Antibody variants against human Prelamin-A/C

The target was the LTD domain of human Prelamin-A/C: SSFSQHARTSGRVAVEEVDEEGKFVRLRNKSNEDQSMGNWQIKRQNGDDPLLTYRFPPKFTLKAGQVVTIWAAGAGATHSPPTDLVWKAQNTWGCGNSLRTALINSTGEEVAMRKLVR

The starting antibody Fv, numbered sequentially along each chain, was: VH: QVELVQSGAEVKKPGESLKISCKGSGYNFTQGNIGWVRQAPGKGLEWMGIILPEFDVTRYSPSFQGQVTISADKSISTAYLQWSSLKASDTAMYYCATGTRQVLGLVYWGQGTLVTVSS VL: DIALTQPASVSGSPGQSITISCTGTSSDAEDFDFVSWYQQHPGKAPKLMIYDVSDRPSGVSNRFSGSKSGNTASLTISGLQAEDEADYYCSSSLFGQRKYVFGGGTKLTVL

Here is the predicted structure of the unmutated complex.
């Protein structure tokens, strides 16, 4: 069956796409201003599984209008900043019936989310 | 197994200071959060504030800003709630609680610490 | 600021369904993106029954369900049992802010 999706964004950067097979998370800067994202995090909650946390490098900027894809290690992607980042420590983002992905800024605020539910 | 164990009940007089504790185990304390909730006798639940140890950030409900201090010691996985000068109106049960997600529901609760403030 | 209004009490008979409402004072629908429900028996810590409006934590009976319409969230308990007799609290927060509020609580009596 297909997923319902719910998304919220309070800042410049949205969670644009979450791969249902756990290969990637994709973010877009929907604004006309660059966003410094050093030490920001993506937190992933799949049902009752332990929380997954990806941390951005200390210096990373997502330019206005641009996209970045954060690949799980098992997806076979090449690490190619600034467009493609590979999370080497994590084989998959995971799968399931409830997949919640949240973008957390450097002061711990959740500034974007996307939830897939089936 | 996630567990939050709070310090024991306290009987205090107005004007005295107090620091109560909440020790977490069975999860990554630093990457989690700890919220504090007050329940006066016979009354409802009141959210007091939250600490995010990973970020060294504390946020308070407006009703409690300036009234209490929330802190944490990551090295011993312990959060604290403290008063510099207790009032009789501080008599209440105090719970610590944490969730499995940022900003989401409070899944795990401590057993509560009863604080009684009377002359 | 957000305030959440719950009925002071509700009652039902074993086997019936009941619904507890939680209404925000703000007309902004975003006030209810992250509604949770807690059950509290006398002398015990609260227990999370529903989060994110309608999600159930592991170990919570599917007799408990949550929903939202506009600025009103609802907790429905089907197949009412004696042990469901407790106080029930809703809570909410605004997205992007760490500002939480609890409703005043609802006493559920099972007759």
């Amino acid at each position: 069956s297909s997923f319902s999706q719910h998304a919220r964004t309070s800042g410049r950067v949205a969670v644009e796409e979450v791969d249902e097979e756990g290969k990637f998370v994709r973010l877009r800067n929907k604004s006309n201003e660059d966003q410094s994202m050093g030490n920001w995090q993506i937190k992933r909650q799949n049902g009752d599984d332990p929380l997954l946390t990806y941390r951005f490098p200390p210096k990373f900027t997502l330019k206005a209008g641009q996209v970045v894809t954060i690949w799980a290690a098992g997806a076979g992607a090449t690490h190619s900043p600034p467009t493609d980042l590979v999370w080497k420590a994590q084989n998959t983002w995971g799968c399931g019936n409830s997949l919640r992905t949240a973008l957390i800024n450097s002061t711990g605020e959740e500034v974007a989310m996307r939830k897939l539910v089936r | 197994q996630v567990e939050l164990v709070q310090s024991g009940a306290e009987v205090k007089k107005p004007g005295e200071s107090l620091k109560i504790s909440c020790k977490g185990s069975g999860y990554n304390f630093t990457q989690g959060n700890i919220g504090w909730v007050r329940q006066a006798p016979g009354k409802g639940l009141e959210w007091m504030g939250i600490i995010l140890p990973e970020f060294d950030v504390t946020r308070y409900s407006p009703s409690f800003q300036g009234q209490v201090t929330i802190s944490a010691d990551k090295s011993i996985s312990t959060a604290y709630l403290q008063w510099s000068s207790l009032k009789a109106s501080d008599t209440a049960m105090y719970y610590c609680a944490t969730g499995t997600r940022q900003v989401l529901g409070l899944v795990y609760w401590g057993q509560g610490t009863l604080v009684t403030v009377s002359s | 600021d957000i305030a959440l209004t719950q009925p002071a009490s509700v009652s039902g008979s074993p086997g019936q369904s009941i619904t507890i409402s939680c209404t925000g004072t703000s007309s902004d629908a975003e006030d209810f993106d992250f509604v949770s429900w807690y059950q509290q028996h006398p002398g015990k810590a609260p227990k999370l029954m529903i989060y994110d409006v309608s999600d159930r934590p592991s170990g919570v009976s599917n007799r408990f369900s949550g929903s939202k319409s506009g600025n009103t969230a609802s907790l429905t308990i089907s197949g009412l049992q004696a042990e469901d007799e407790a106080d029930y609290y809703c809570s909410s927060s605004l997205f992007g802010q760490r500002k939480y509020v609890f409703g005043g609580g609802t006493k559920l009596t099972v007759l």

Every statement about binding here is a prediction drawn from modelled structures, and nothing was measured.

The first variant was H:Q31D (H: and L: mark the antibody's heavy and light chains, and target residues have no prefix). In CDR-H1, H:Q31 only grazed K43, T53 and R55. The substitution was predicted to be tolerated, with little change either way. The aspartate formed a salt bridge with R55, but H:L52 lost its packing against G108 and L:F95 left T9, so gains and losses may have cancelled. The starting design remained the parent, the best design so far and the basis for the next variant.

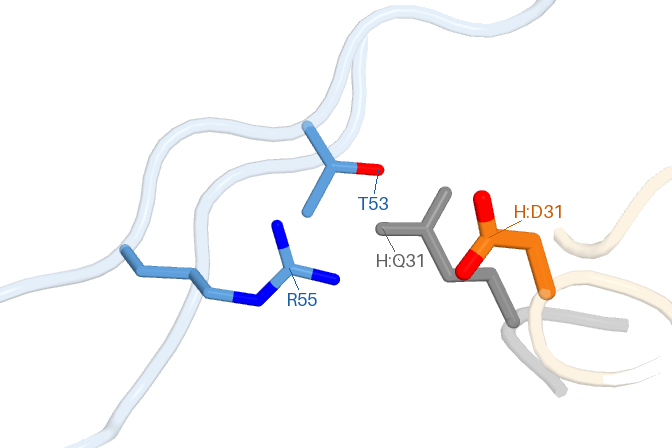
H:Q31D is shown near T53 and R55, with the old side chain gray, the new one orange and the target residues blue. Only one of the repeated predictions is pictured each time, with dashes for its possible hydrogen bonds; the text counts only contacts that most of the models share.

H:L104V shortened a CDR-H3 leucine that rested against R100. This was expected to reduce affinity sharply. The antibody could no longer be placed reliably on the target, so the contacts offered no explanation, and the leucine stayed.

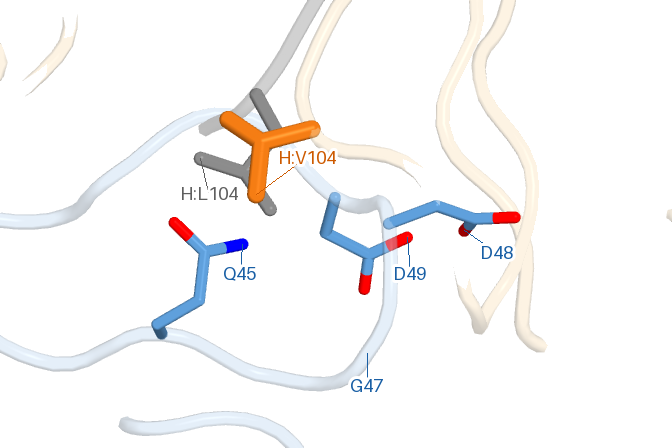
H:L104V is shown with Q45, G47, D48 and D49, the old binder laid onto the new pose.

Next came H:T100W/L:S58N. In CDR-H3, H:T100 brushed Q45 and L51, while L:S58 in CDR-L2 lay against D48 and hydrogen-bonded to it through the backbone. The pair was predicted to be advantageous and became the parent. The tryptophan packed against Q45 and D48, the asparagine kept the serine's contacts, and L:D31 gained a salt bridge with R8. The large ring may have covered surface that threonine could hardly reach, although neither substitution was tested alone.

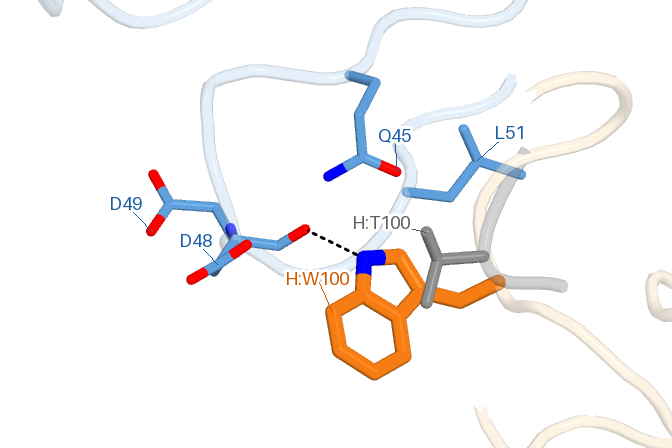
H:T100W is shown beside Q45, D48, D49 and L51.

H:Q102K/L:F95Q altered both CDR3 loops. H:Q102 made only glancing contact with K43 and L51, whereas L:F95 lay across two stretches of the target, R8 to S10 and E110 to M113. The combination was predicted to be severely damaging and was dropped. The lysine paired with D48 and the new glutamine hydrogen-bonded to E110, but the rest of the ring's packing vanished and the antibody shifted. Polar bonds probably could not replace that broad aromatic contact, though the lysine may have shared the blame.

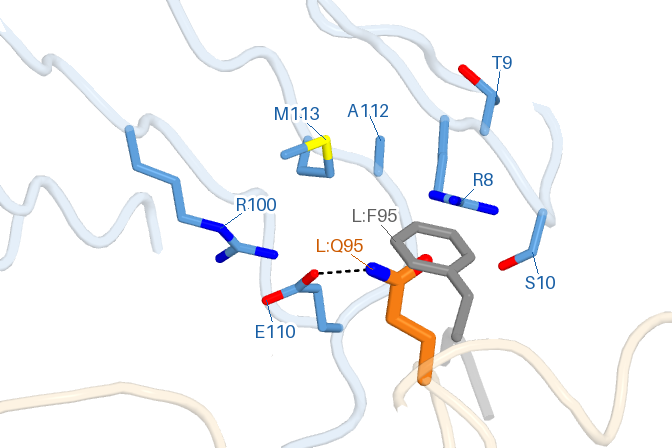
L:F95Q is shown among R8, T9, S10, R100, E110, A112 and M113.

In CDR-L2, L:D55N removed the charge from an aspartate that formed a salt bridge with K115. A reduction in affinity was expected, and the parent was kept. The asparagine found no lasting partner on the target. Since the two side chains are nearly the same size, the lost attraction to the lysine was the likely cause.

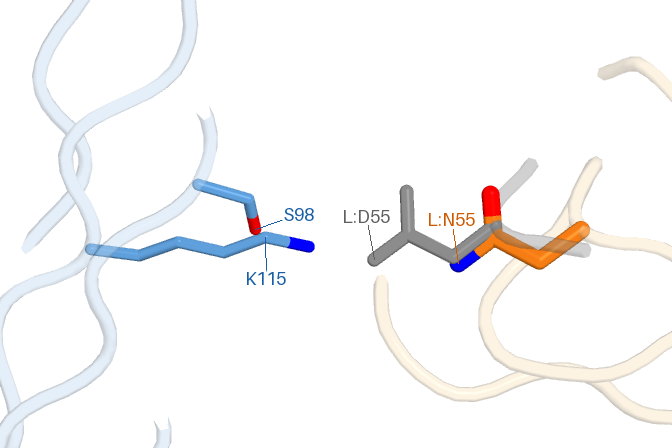
L:D55N is shown near S98 and K115.

L:F95L put a leucine in place of the CDR-L3 ring that spanned R8 to S10 and E110 to M113. It was predicted to be damaging and was not carried forward. Leucine packed against only R8 and E110, and a new contact between L:F34 and M113 did not make up the difference. Being hydrophobic was apparently not enough at a site that suited a wide, flat side chain.

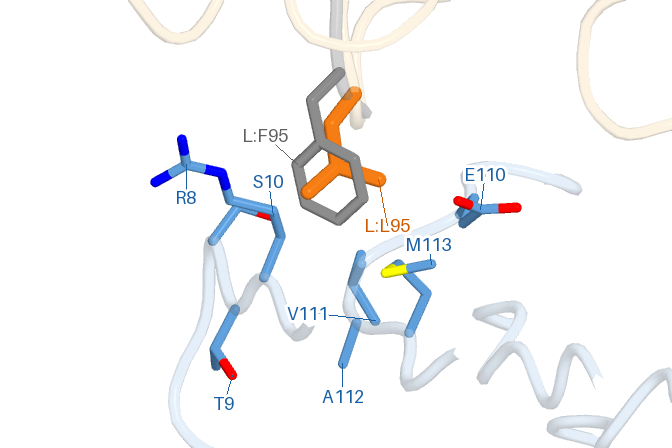
L:F95L is shown with R8 to S10 and E110 to M113.

H:R101L replaced a CDR-H3 arginine that, in this parent, scarcely reached Q45. The substitution was expected to enhance affinity, and this variant took over as parent. The leucine packed against K43, and the backbone of neighbouring H:Q102 gained a hydrogen bond to E110. Lysine has a long hydrocarbon stem, and a neutral side chain could plausibly lean on it without the repulsion an arginine would meet near K43 and R100.

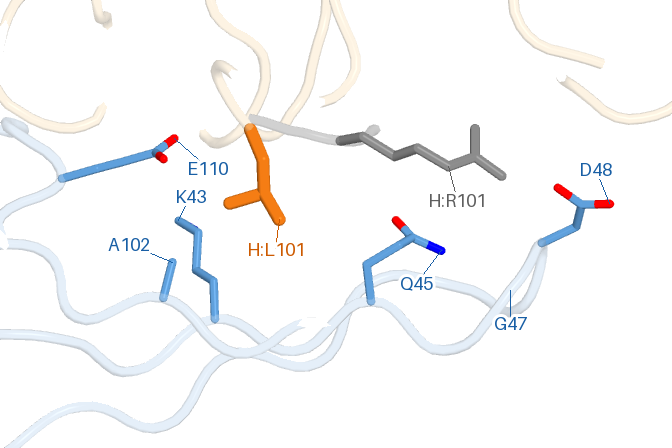
H:R101L is shown among K43, Q45, G47, D48, A102 and E110.

In CDR-L1, L:D33W exchanged an aspartate paired with R8 for a tryptophan. Predicted affinity was essentially unchanged, so the parent stood. The tryptophan held R8 through a backbone hydrogen bond instead. The salt bridge seemed dispensable, perhaps because the loop had other acidic residues near R8.

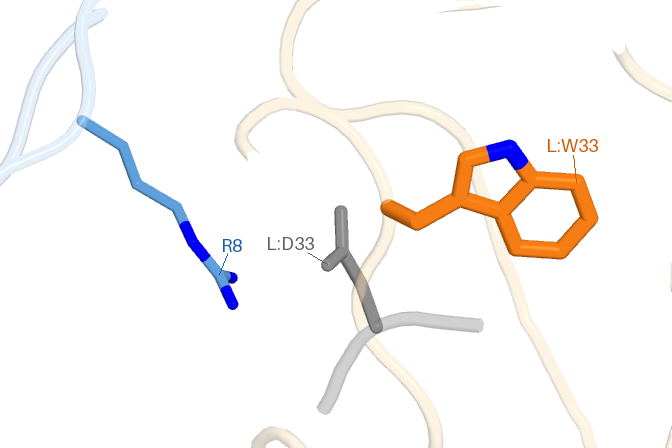
L:D33W is shown next to R8.

L:F95Y added a hydroxyl to the ring that now contacted R8, T9, S10, V111, A112 and M113. The change was predicted to be damaging, and phenylalanine was retained. Tyrosine hydrogen-bonded to the backbone of A112 and M113 but gave up R8 and T9, while nearby L:R98 lost its bonds to G108 and E110. Accommodating the hydroxyl may have drawn the ring and its loop away from a better fit.

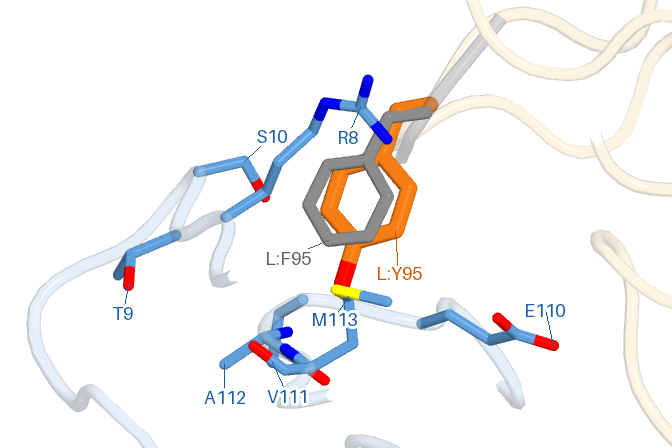
L:F95Y is shown with R8 to S10 and E110 to M113.

H:V103I/H:L104D/L:R98T followed. In CDR-H3, H:V103 lay against R100 and H:L104 against Q45, and in CDR-L3, L:R98 bonded to the G108 backbone and paired with E110. The set was predicted to be probably damaging and was left behind. The isoleucine touched R100 and E110, and the aspartate formed a salt bridge with R100, but L:D52 lost its own bridge there and the threonine hardly reached G108. One acid may simply have displaced another at R100, although the three effects could not be separated.

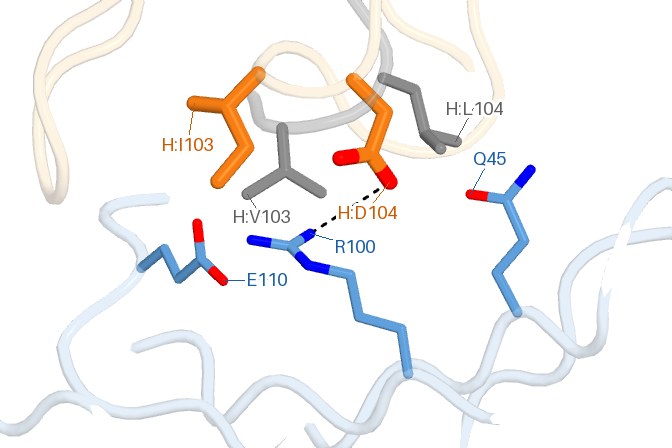
H:V103I and H:L104D are shown with Q45, R100 and E110.

H:Q31D/L:S93K changed a glutamine that skimmed K43 and T53 and a CDR-L3 serine with no regular target contact. Together they were predicted to be tolerated, without a gain that would replace the parent. The aspartate bridged to both K43 and R55 and packed against L51, while the lysine found no stable partner. Once more, extra salt bridges from CDR-H1 brought no evident benefit, possibly because pairing exposed charges barely repays the cost of stripping away their water.

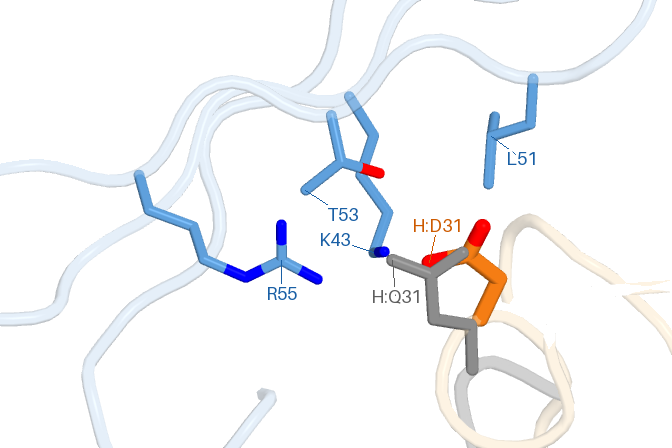
H:Q31D is shown beside K43, L51, T53 and R55.

Both substitutions in H:E54T/H:R59K fell in CDR-H2, where H:E54 hydrogen-bonded to Q41 and paired with K43, and H:R59 paired with E109. This variant was expected to reduce affinity greatly and was discarded. The lysine preserved the bridge to E109, but the threonine only brushed Q41 and R55, and H:F55 lost its packing against Q41. Removal of the long, charged glutamate was therefore the likelier cause, though it was not tested alone.

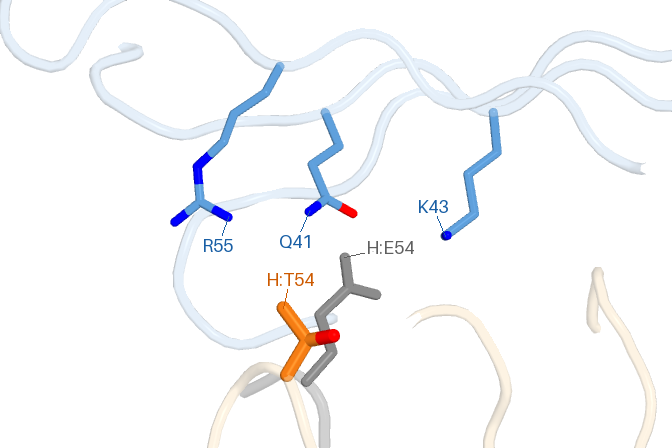
H:E54T is shown with Q41, K43 and R55.

One position along, H:F55Y modified a ring that sat against Q41, I104, S106, T107 and G108. The prediction was that tyrosine would be tolerated, leaving affinity and the choice of parent as they were. It kept all of that packing except at S106 and added a hydrogen bond to Q41. Unlike the site around L:F95, this one seemed to accept a hydroxyl at no net cost.

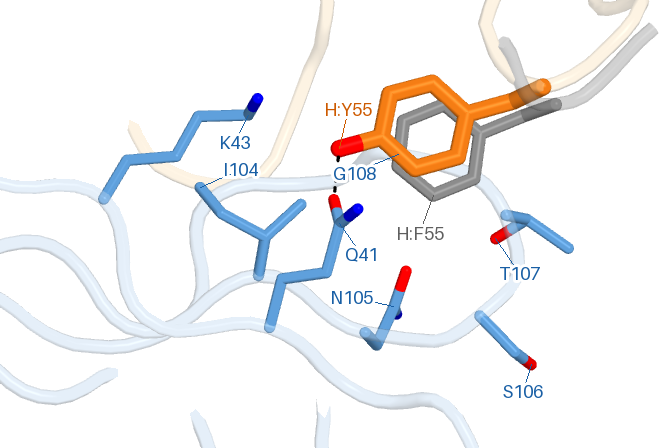
H:F55Y is shown near Q41, K43 and I104 to G108.

H:L101R/L:D52Q/L:D55Y restored the arginine where leucine had leaned on K43 and removed two CDR-L2 acids. L:D52 had paired with R100 and K115, and L:D55 at this stage with R100. A large reduction in affinity was predicted, and the parent was kept. No dependable binding orientation emerged, so new contacts could not be read. All three substitutions made the antibody more positive opposite basic target residues, a plausible cause that agreed with the earlier single substitutions at H:101 and L:55.

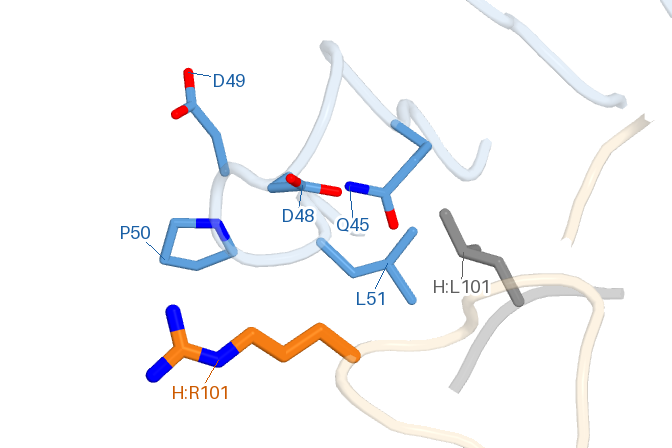
H:L101R is shown with Q45 and D48 to L51, the old binder laid onto the new pose.

H:W100T/H:L104D/L:R98N replaced a tryptophan then resting on L51, a leucine against Q45, and the arginine that held G108 and E110. The combination was predicted to be strongly advantageous and became the parent. The new residues' own contacts did not explain this, since the threonine just reached Q45, the asparagine just reached G108, and the aspartate had no consistent partner. Elsewhere, H:Q31 gained contacts with L51 and T53, and H:R59 bonded to the T107 backbone. Smaller side chains may have let the loops settle differently, but none could be credited individually, and H:L104D had also appeared in a probably damaging set.

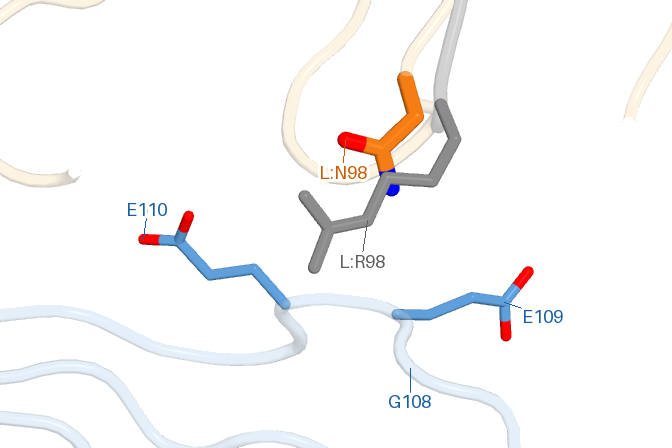
L:R98N is shown beside G108, E109 and E110.

L:S93K was then made alone, at a serine that still had no lasting contact with the target. It was expected to enhance affinity and was adopted. This time the lysine formed a salt bridge with E110, and H:D104 gained one with R100. Each also lay near a like charge, the lysine by R100 and the aspartate by E110, suggesting a cluster of four charges that offset one another. That could explain why the lysine had found no partner earlier, when H:104 was leucine, although the two backgrounds differed in other ways too.

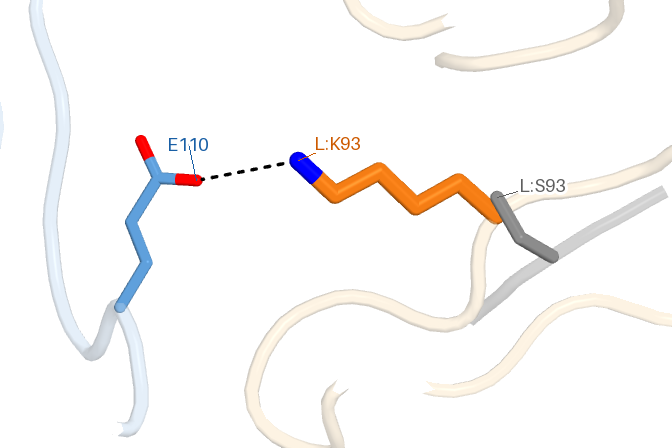
L:S93K is shown next to E110.

That variant was the best overall and was expected to enhance affinity greatly over the start. It carried H:R101L/H:L104D/L:S58N/L:S93K/L:R98N, with H:100 back at its original threonine, and its sequence was: VH: QVELVQSGAEVKKPGESLKISCKGSGYNFTQGNIGWVRQAPGKGLEWMGIILPEFDVTRYSPSFQGQVTISADKSISTAYLQWSSLKASDTAMYYCATGTLQVDGLVYWGQGTLVTVSS VL: DIALTQPASVSGSPGQSITISCTGTSSDAEDFDFVSWYQQHPGKAPKLMIYDVSDRPNGVSNRFSGSKSGNTASLTISGLQAEDEADYYCSSKLFGQNKYVFGGGTKLTVL

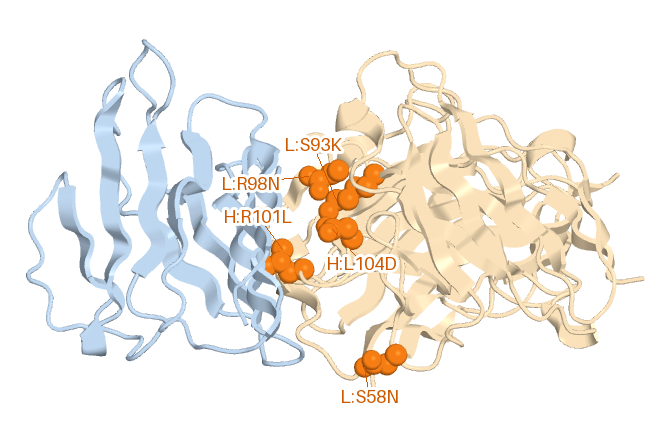
The whole final complex is shown with the target pale blue, the binder pale orange and the side chains that differ from the start as orange spheres.

Taken together, the predictions favored a binder with two aromatic anchors. One was phenylalanine at L:95, spanning R8 to S10 and E110 to M113, where leucine and tyrosine both fell short. The other was phenylalanine or tyrosine at H:55, against Q41, I104, T107 and G108. They also favored leucine over arginine at H:101. In the final model that leucine nestled among K43, R44, Q45, L51, R100 and A102, while H:Q102 hydrogen-bonded to Q45 and S98.

Around those anchors, the predictions favored matched charges. H:E54 faced K43 and R55, L:D52 and L:D55 faced K115, and H:D104 with L:K93 met the R100 and E110 pair. The changes to avoid were replacing L:F95, putting valine at H:104, returning a positive charge to H:101, and stripping acids from CDR-L2 or, probably, CDR-H2. Salt bridges were not all equally valuable, since adding them at H:31 or removing one at L:33 left predicted affinity about where it was.